Client: What is the target?

Consultant: It is a cystatin domain-containing protein from Rhododendron, possibly just one domain of it. The site covers a helix and neighbouring loops and strands.

Client: The target sequence is: MQGFDVGDIPGYVFVPVRPFVLYCRESLERIEGYAKFALDDYNKRNNTTYQIVKALKANVDVRTYYITFQVKDMAGSGSGSPTLNFQAKVETFQGQETVLFVAPEP

The starting antibody Fv, numbered sequentially along each chain, is: VH: QVQLQESGPGLVKPSQTLSLTCTVSAYTIGKYDPWNWIRQHPGKGLEWIGYILGTGSTYYNPSLKSRVTISRDTSKNQFSLKLSSVTAADTAVYYCARKEPPIEPFSWGQGTTLTVSS VL: DIQMTQSPSSLSASVGDRVTITCRASQNIDNRLAWYQQKPGKVPKPLIYSASSLASGVPSRFSGSGSGTDFTLTISSLQPEDVATYFCHQSYSDTRTFGAGTKLELK

Modelled complex:
Amino acid sequence: MQGFDVGDIPGYVFVPVRPFVLYCRESLERIEGYAKFALDDYNKRNNTTYQIVKALKANVDVRTYYITFQVKDMAGSGSGSPTLNFQAKVETFQGQETVLFVAPEP
Amino acid sequence: QVQLQESGPGLVKPSQTLSLTCTVSAYTIGKYDPWNWIRQHPGKGLEWIGYILGTGSTYYNPSLKSRVTISRDTSKNQFSLKLSSVTAADTAVYYCARKEPPIEPFSWGQGTTLTVSS
Amino acid sequence: DIQMTQSPSSLSASVGDRVTITCRASQNIDNRLAWYQQKPGKVPKPLIYSASSLASGVPSRFSGSGSGTDFTLTISSLQPEDVATYFCHQSYSDTRTFGAGTKLELK
Repeated sequence: MQGFDVGDIPGYVFVPVRPFVLYCRESLERIEGYAKFALDDYNKRNNTTYQIVKALKANVDVRTYYITFQVKDMAGSGSGSPTLNFQAKVETFQGQETVLFVAPEP
Repeated sequence: QVQLQESGPGLVKPSQTLSLTCTVSAYTIGKYDPWNWIRQHPGKGLEWIGYILGTGSTYYNPSLKSRVTISRDTSKNQFSLKLSSVTAADTAVYYCARKEPPIEPFSWGQGTTLTVSS
Repeated sequence: DIQMTQSPSSLSASVGDRVTITCRASQNIDNRLAWYQQKPGKVPKPLIYSASSLASGVPSRFSGSGSGTDFTLTISSLQPEDVATYFCHQSYSDTRTFGAGTKLELK
């Protein structure tokens, strides 16, 4: 999925899609918020009950965020519910979010 | 091109609470945008006061935290600063400013002078 | 808190000189460093963001470099209108901090 896998990019290099690092509470709150927004859309469309565990990484192109995050399935009741990774593409414009893509990571 | 305009009383007496409002135009305050208050004392450098996200989450300069409240009114596209128990040391130019992570420089308001005097 | 140590605190230079101002962070801030220019009685104006990216409308004689803890603002050929105070600022942590500033004057 284009935009989800970029390497380390030195600060002096300008590229369209850049790592969006999760160093502070502002950045974490943003990325987890977008991931939860996308996951809620996925759950509604697919009749699933996944819950976010944590954000793993993010990349950004101007106002489009490419987020990889870990989820677990809340439908299971047994111990050790399995986790899996999801990818979401979320666009922001004038304070509004749009889910462009959300699915399990291949 | 976001535009920011501070408004407030200009003069406040010691021990009172100063109250400033920043009106945002040409851009809607989003959930996760950090909206900042920064001040500059006469002839001195810049001091960051704090920020608020559109979600209402706040983060304050530890040196001011006990006296600072930042709030927002998303319906009016505004955010506000209250600083309690002011003294002459709080006399400064107060700026509101927006900073978005991929574009790191602040977009600054024009600033408003707040004088604390008897 | 991340402390930003700016040097020198002031300097004088002639028109055409290459001017270098430095900023050192007390811990790694990756490229989360901006430079601002402030003329007397004016609001700060952004020059550089993300350590090395030139802000809109800023002349190409301004450049920024560095990452991690050591950062430099360079004016390749000083012009009279560059007389100002220059501040660095980090946005790596939630507690934003500014350098104390460098006052640049003409000889």

Consultant: No binder here has been made or tested, so all structures and binding effects are predictions. Residues marked VH or VL are the binder's, and all others are the target's.

Client: Round one changes VH glutamate 100 to aspartate, VL asparagine 31 to glutamine and VL serine 52 to lysine. Only the serine has a steady contact, a hydrogen bond to the Gly11 backbone. Does this raise, lower or preserve binding?

Consultant: It is predicted to preserve it. VH Asp100 forms a salt bridge with Arg30, while neither new VL residue engages the target. Gains and losses may cancel, and the parent sequence stays.

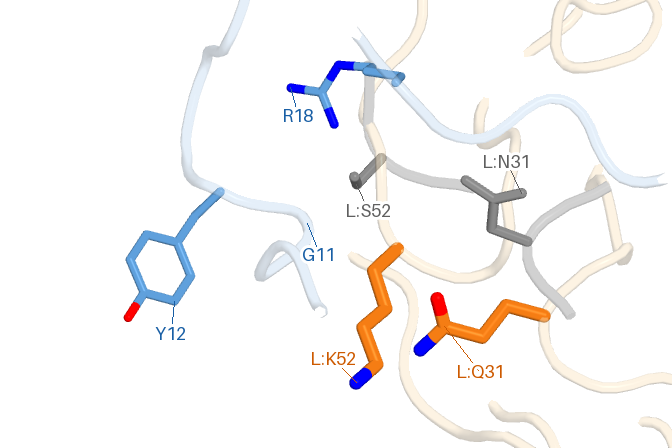
VL serine 52 to lysine and asparagine 31 to glutamine near Gly11, Tyr12 and Arg18, with old side chains gray, new ones orange and target residues blue. In every panel, a dashed line is a polar contact in that particular model; the text follows the consensus of the predictions, so the two can differ.

Client: Next come VH lysine 31 to asparagine, VH leucine 53 to asparagine and VL aspartate 94 to tyrosine. The lysine has no steady partner, the leucine rests against Glu29, and the aspartate hydrogen-bonds to the backbone of Arg25 and Glu26. Keep or toss?

Consultant: Toss; predicted binding is far worse, and no reliable complex emerges. Tyrosine may be too bulky for those backbone bonds, but any of the edits could be responsible.

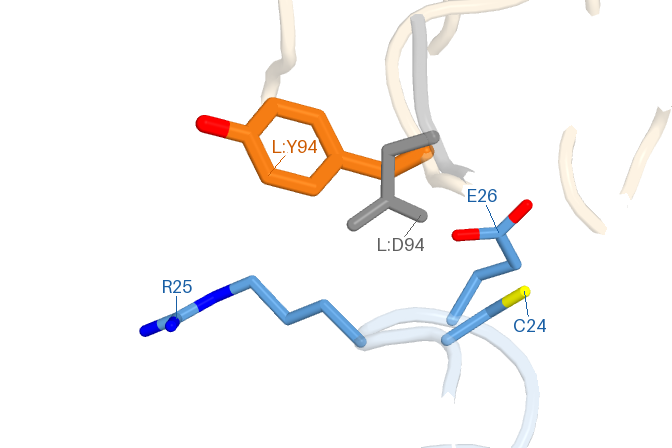
VL aspartate 94 to tyrosine beside Cys24, Arg25 and Glu26.

Client: I'm worried about VH leucine 53 to phenylalanine, VH proline 105 to leucine and VL serine 93 to asparagine. The leucine touches Glu29, the proline has no steady contact, and the serine grazes Cys24. Should I be?

Consultant: No, they are predicted to enhance binding, and all three enter the parent sequence. VH Phe53 lies across both Glu26 and Glu29, while the other positions gain nothing. A ring covering the glutamates' carbon stems plausibly helps, though its share is not isolated.

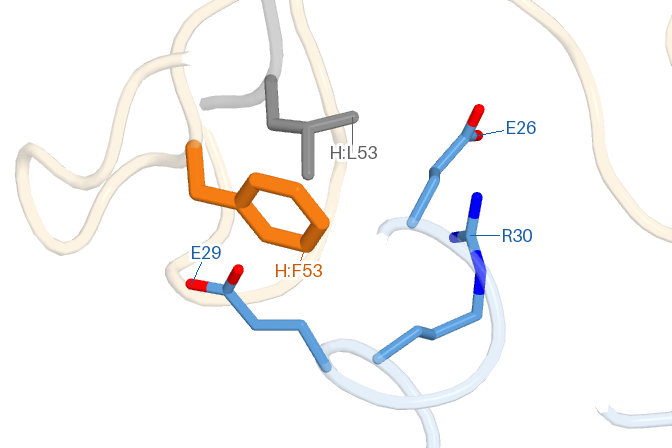
VH leucine 53 to phenylalanine beside Glu26, Glu29 and Arg30.

Client: Can you tell me whether VH threonine 28 to aspartate with VL asparagine 93 to glutamine damages the interface? The threonine shares a backbone hydrogen bond with Gln94, and the asparagine brushes Cys24.

Consultant: Yes, predicted binding suffers, so both are dropped. VL Gln93 still only brushes Cys24, but VH Asp28 lets go of Gln94 and VH Tyr32 stops packing against Arg30. CDR-H1 seems to shift, at a cost that a new VH Lys31 salt bridge with Glu97 does not repay.

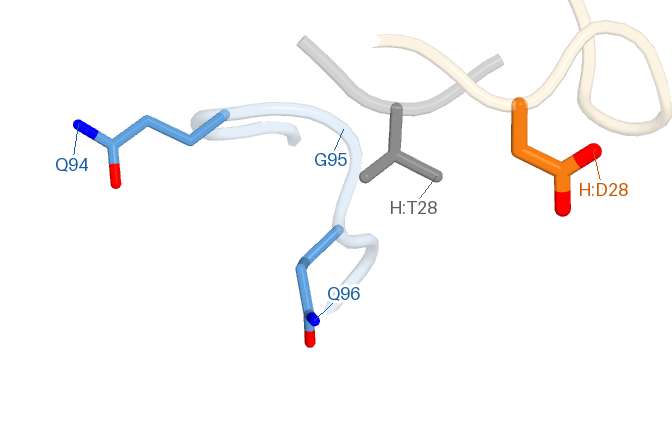
VH threonine 28 to aspartate beside Gln94, Gly95 and Gln96.

Client: Now take VH tyrosine 27 to methionine, VH phenylalanine 53 to tyrosine and VL tyrosine 92 to methionine. These rings cover Gln94 and Gly95, Glu26 and Glu29, and Tyr23, respectively. Which way does binding go?

Consultant: Down, in the predictions, so the parent sequence stands. VH Tyr53 adds a hydrogen bond to the Glu26 backbone, but VH Met27 loses Gly95 and VL Met92 hardly reaches Tyr23. Flexible methionines may be poor substitutes for flat rings here.

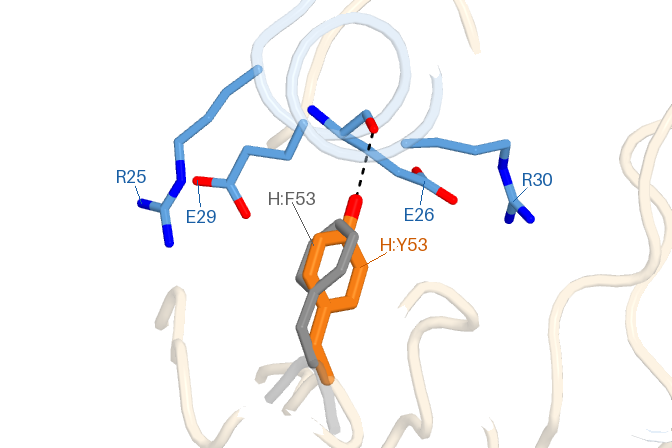
VH phenylalanine 53 to tyrosine beside Arg25, Glu26, Glu29 and Arg30.

Client: In VH, consider glycine 30 to leucine, tyrosine 32 to tryptophan and tyrosine 51 to phenylalanine. The glycine skims Gly95 and Glu97, the first tyrosine lies along Arg30, Gly33 and Tyr34, and the second meets Glu26. Keep or toss?

Consultant: Either; predicted binding hardly changes, and the parent sequence remains. VH Leu30 reaches Thr92 and Gly95 through Glu97, VH Trp32 adds Phe37, and VH Phe51 keeps Glu26. However, VH Tyr27 loses its packing, so the extra bulk may just trade contacts.

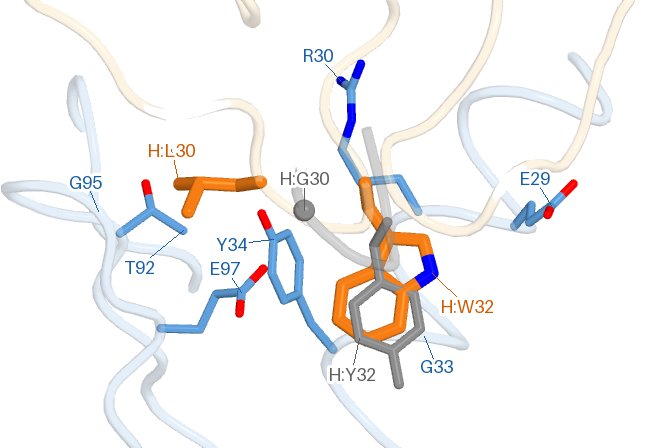
VH tyrosine 32 to tryptophan and glycine 30 to leucine near Glu29, Arg30, Tyr34, Gly95 and Glu97.

Client: Should I worry about VH aspartate 33 to phenylalanine with VL tyrosine 92 to tryptophan? The aspartate pairs with Arg30, and the tyrosine sits against Tyr23.

Consultant: Yes, binding is predicted to worsen, and both are discarded. VH Phe33 touches Gly95 instead, and VL Trp92 keeps Tyr23. Arg30 loses its salt bridge and its packing with VH Tyr32, while Tyr23 loses VL Asp30. Either disturbance could matter.

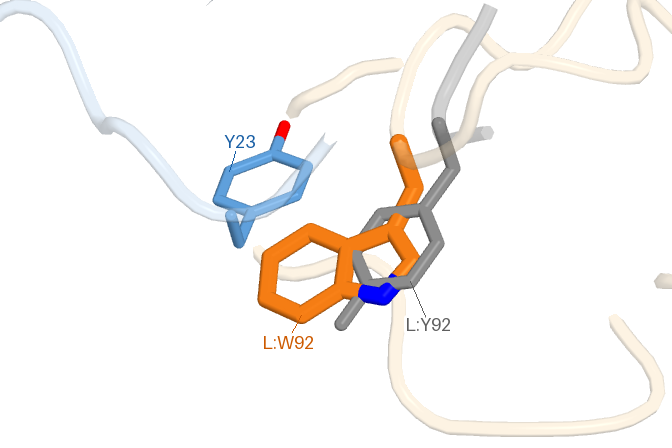
VL tyrosine 92 to tryptophan beside Tyr23.

Client: Do VH proline 34 to arginine and VL arginine 96 to tyrosine damage the interface? Both old residues meet Glu26, the proline by packing and the arginine by a salt bridge.

Consultant: Yes, predicted binding suffers badly, so neither stays. There is no trustworthy pose to inspect, but two bulky replacements may crowd Glu26.

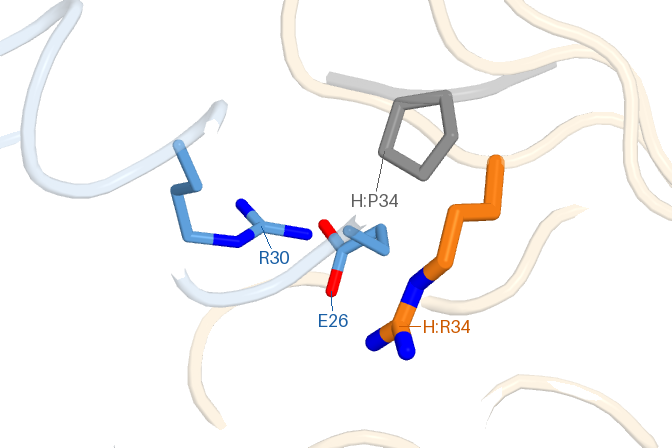
VH proline 34 to arginine near Glu26 and Arg30.

Client: Indicate the effect of VH threonine 28 to serine with VL arginine 32 to valine. The threonine has its backbone bond to Gln94, and the arginine leans on Tyr23.

Consultant: They lower predicted binding and are set aside. VL Val32 still touches Tyr23, but VH Ser28 loses the bond and VH Tyr32 again slips off Arg30. The aspartate round shows the same losses, suggesting that threonine's branched shape steadies this loop.

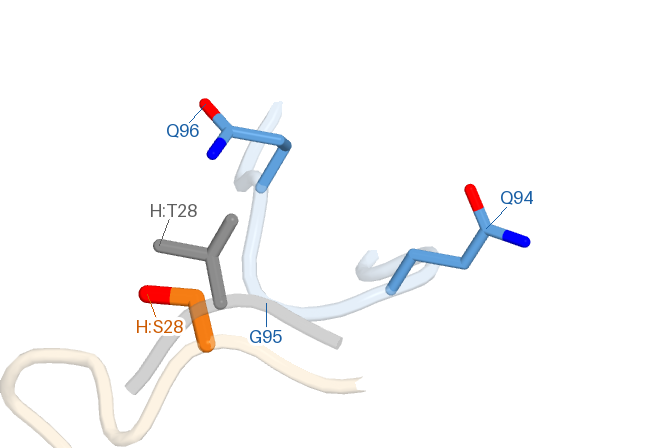
VH threonine 28 to serine beside Gln94, Gly95 and Gln96.

Client: VL aspartate 30 to glutamate comes alone. The aspartate touches and hydrogen-bonds to Tyr23. Keep or toss?

Consultant: Either; modelled binding is about the same, so the parent sequence holds. VL Glu30 makes no steady contact, which suggests that this bond contributes little here.

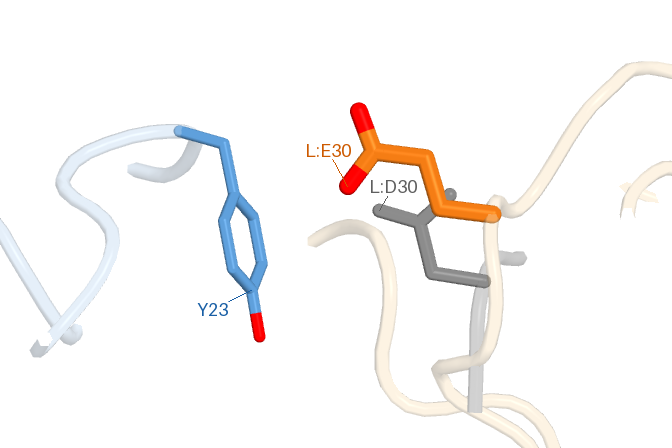
VL aspartate 30 to glutamate beside Tyr23.

Client: VH glutamate 100 to aspartate now returns by itself. The glutamate has no steady partner. Might this wreck binding?

Consultant: No, it is predicted to enhance it, and it joins the parent sequence. VH Asp100 has no steady partner either, so direct contacts do not explain the gain. VH Glu104 no longer sits close to the like-charged Glu26, hinting that CDR-H3 settles more favorably.

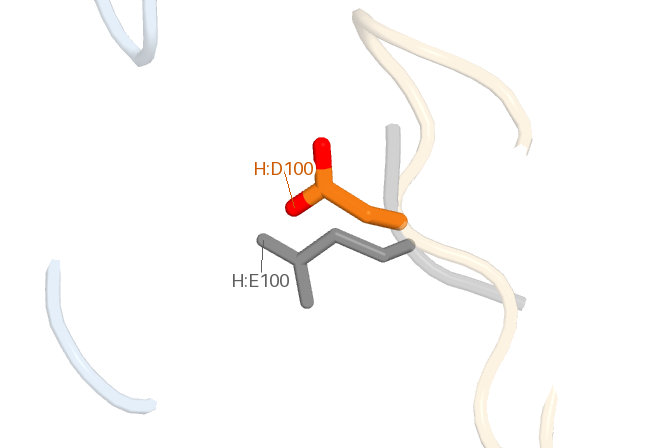
VH glutamate 100 to aspartate, with no target residue close enough to draw.

Client: Does VL aspartate 30 to glutamate with VL arginine 96 to serine harm the interface? The aspartate now only grazes Tyr23, and the arginine forms a salt bridge with Glu26.

Consultant: No, predicted binding benefits, and both are carried forward. VL Glu30 touches and hydrogen-bonds to Tyr23, while VL Ser96 makes no steady contact. The salt bridge seems dispensable, perhaps because VH Lys99 also pairs with Glu26. Glutamate alone is neutral in the earlier parent sequence, so the gain may depend on the serine or the changed background.

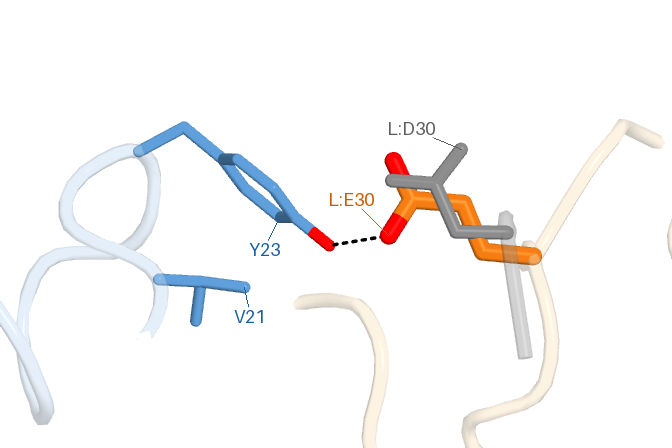
VL aspartate 30 to glutamate beside Val21 and Tyr23.

Client: Does VH proline 101 to lysine raise, lower or preserve binding? The proline nestles against Phe20 and Arg30.

Consultant: It lowers predicted binding sharply and is rejected. VH Lys101 keeps both contacts, reaches Glu26 and hydrogen-bonds to Ser27. Those additions probably cannot offset losing proline's rigidity and placing a positive charge near Arg30.

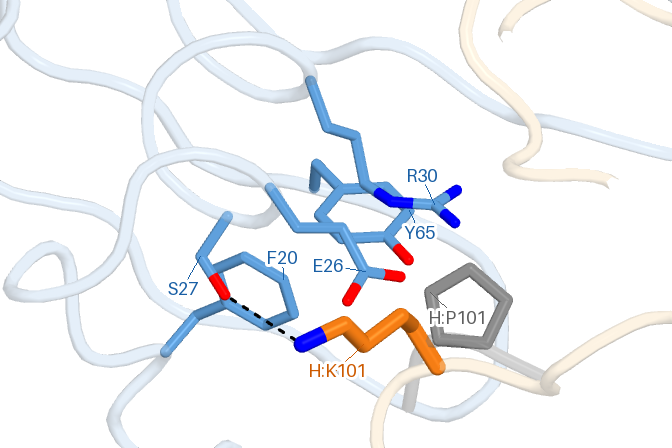
VH proline 101 to lysine among Phe20, Glu26, Ser27, Arg30 and Tyr65.

Client: Next are VH proline 34 to valine, VH phenylalanine 53 to leucine and VL arginine 32 to valine. The proline meets Glu26, the ring spans Glu26 and Glu29, and the arginine hydrogen-bonds to Tyr23. Keep or toss?

Consultant: Toss; predicted binding is much worse. VH Val34 keeps Glu26, but VH Leu53 touches only Glu29 and VL Val32 loses the hydrogen bond. CDR-H1 also gives up backbone bonds to Gln94 and Glu97, so several losses probably add up.

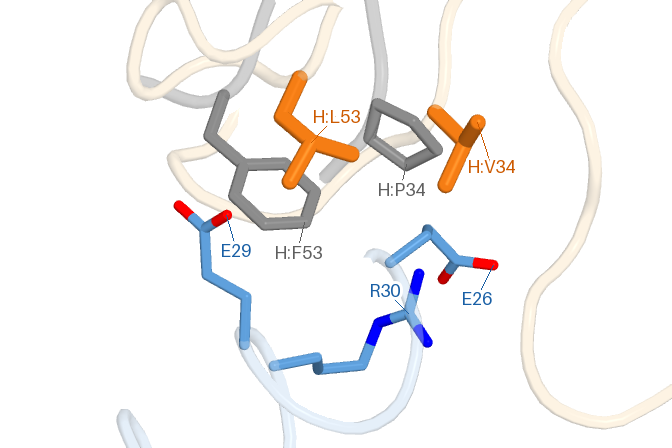
VH phenylalanine 53 to leucine and proline 34 to valine beside Glu26, Glu29 and Arg30.

Client: Is VL aspartate 94 to threonine a worry? The aspartate touches Cys24 and Arg25 and bonds to the backbone of Arg25 and Glu26, close to the latter's negative charge.

Consultant: No, it seems to leave predicted binding alone, and the parent sequence is unchanged. VL Thr94 keeps both backbone bonds, suggesting that a small hydrogen-bond acceptor matters more than the charge.

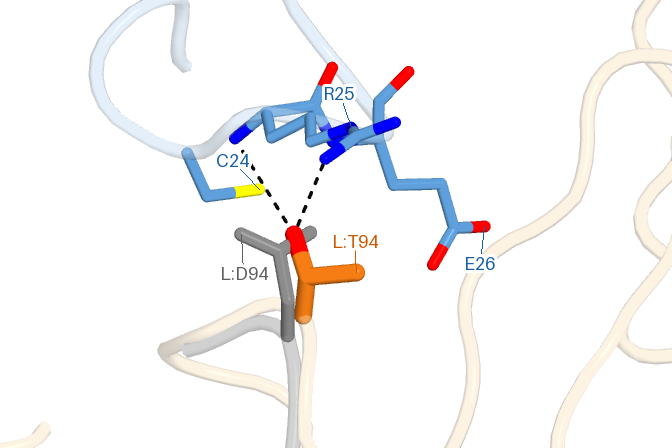
VL aspartate 94 to threonine beside Cys24, Arg25 and Glu26.

Client: In VH, do aspartate 33 to tyrosine, phenylalanine 53 to glycine and proline 102 to aspartate damage the interface? The aspartate now skims Gly95, the ring covers Glu26 and Glu29, and the proline rests on Val60.

Consultant: Yes, predicted binding suffers severely, with no dependable pose, so none is kept. Removing the ring and putting a charge against greasy Val60 are both plausible causes.

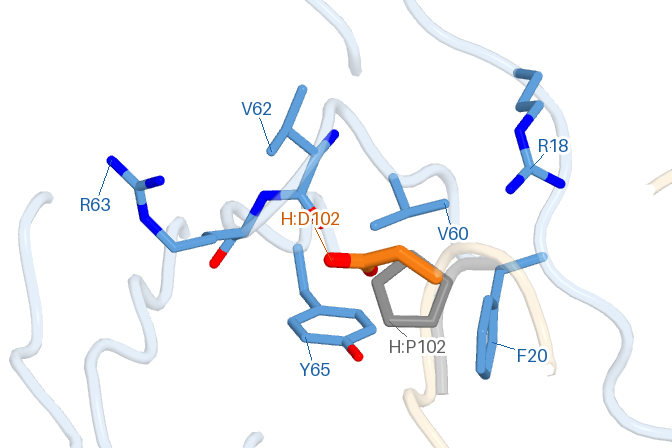
VH proline 102 to aspartate, laid onto the earlier design's pose near Phe20, Val60, Val62 and Tyr65.

Client: Which design is best overall?

Consultant: The round twelve design, which has a confidently modelled interface and is predicted to bind far better than the start. It carries VH Phe53, Asp100 and Leu105, and VL Glu30, Asn93 and Ser96.

Its sequence is: VH: QVQLQESGPGLVKPSQTLSLTCTVSAYTIGKYDPWNWIRQHPGKGLEWIGYIFGTGSTYYNPSLKSRVTISRDTSKNQFSLKLSSVTAADTAVYYCARKDPPIELFSWGQGTTLTVSS VL: DIQMTQSPSSLSASVGDRVTITCRASQNIENRLAWYQQKPGKVPKPLIYSASSLASGVPSRFSGSGSGTDFTLTISSLQPEDVATYFCHQSYNDTSTFGAGTKLELK

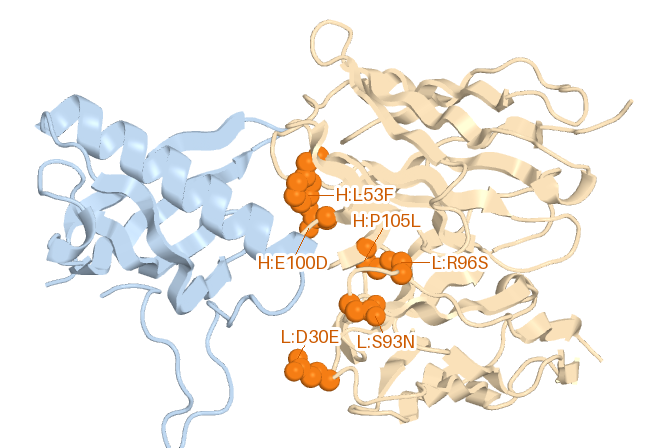
The whole final complex, with the target pale blue, the binder pale orange and side chains that differ from the start as orange spheres.

Client: What does this target want from a binder?

Consultant: The predictions favor aromatic rings along the helix, with VH Tyr32 over Arg30, Gly33 and Tyr34, and VH Phe53 over Glu26 and Glu29. They favor compact prolines at VH 34, 101 and 102, against Glu26, Phe20 and Val60, and the shorter acid at VH 100. VH Tyr27 and Thr28 hold the loop at Gln94 and Gly95. VL Tyr92, Arg32 and Glu30 surround Tyr23, and VL 94 suits a small polar side chain that bonds to the backbone of Arg25 and Glu26.

The clearest thing to avoid is lysine at VH 101. Combined edits also caution against crowding Glu26, removing the ring at VH 53 or unsettling CDR-H1. An added contact or salt bridge does not by itself mean better predicted binding.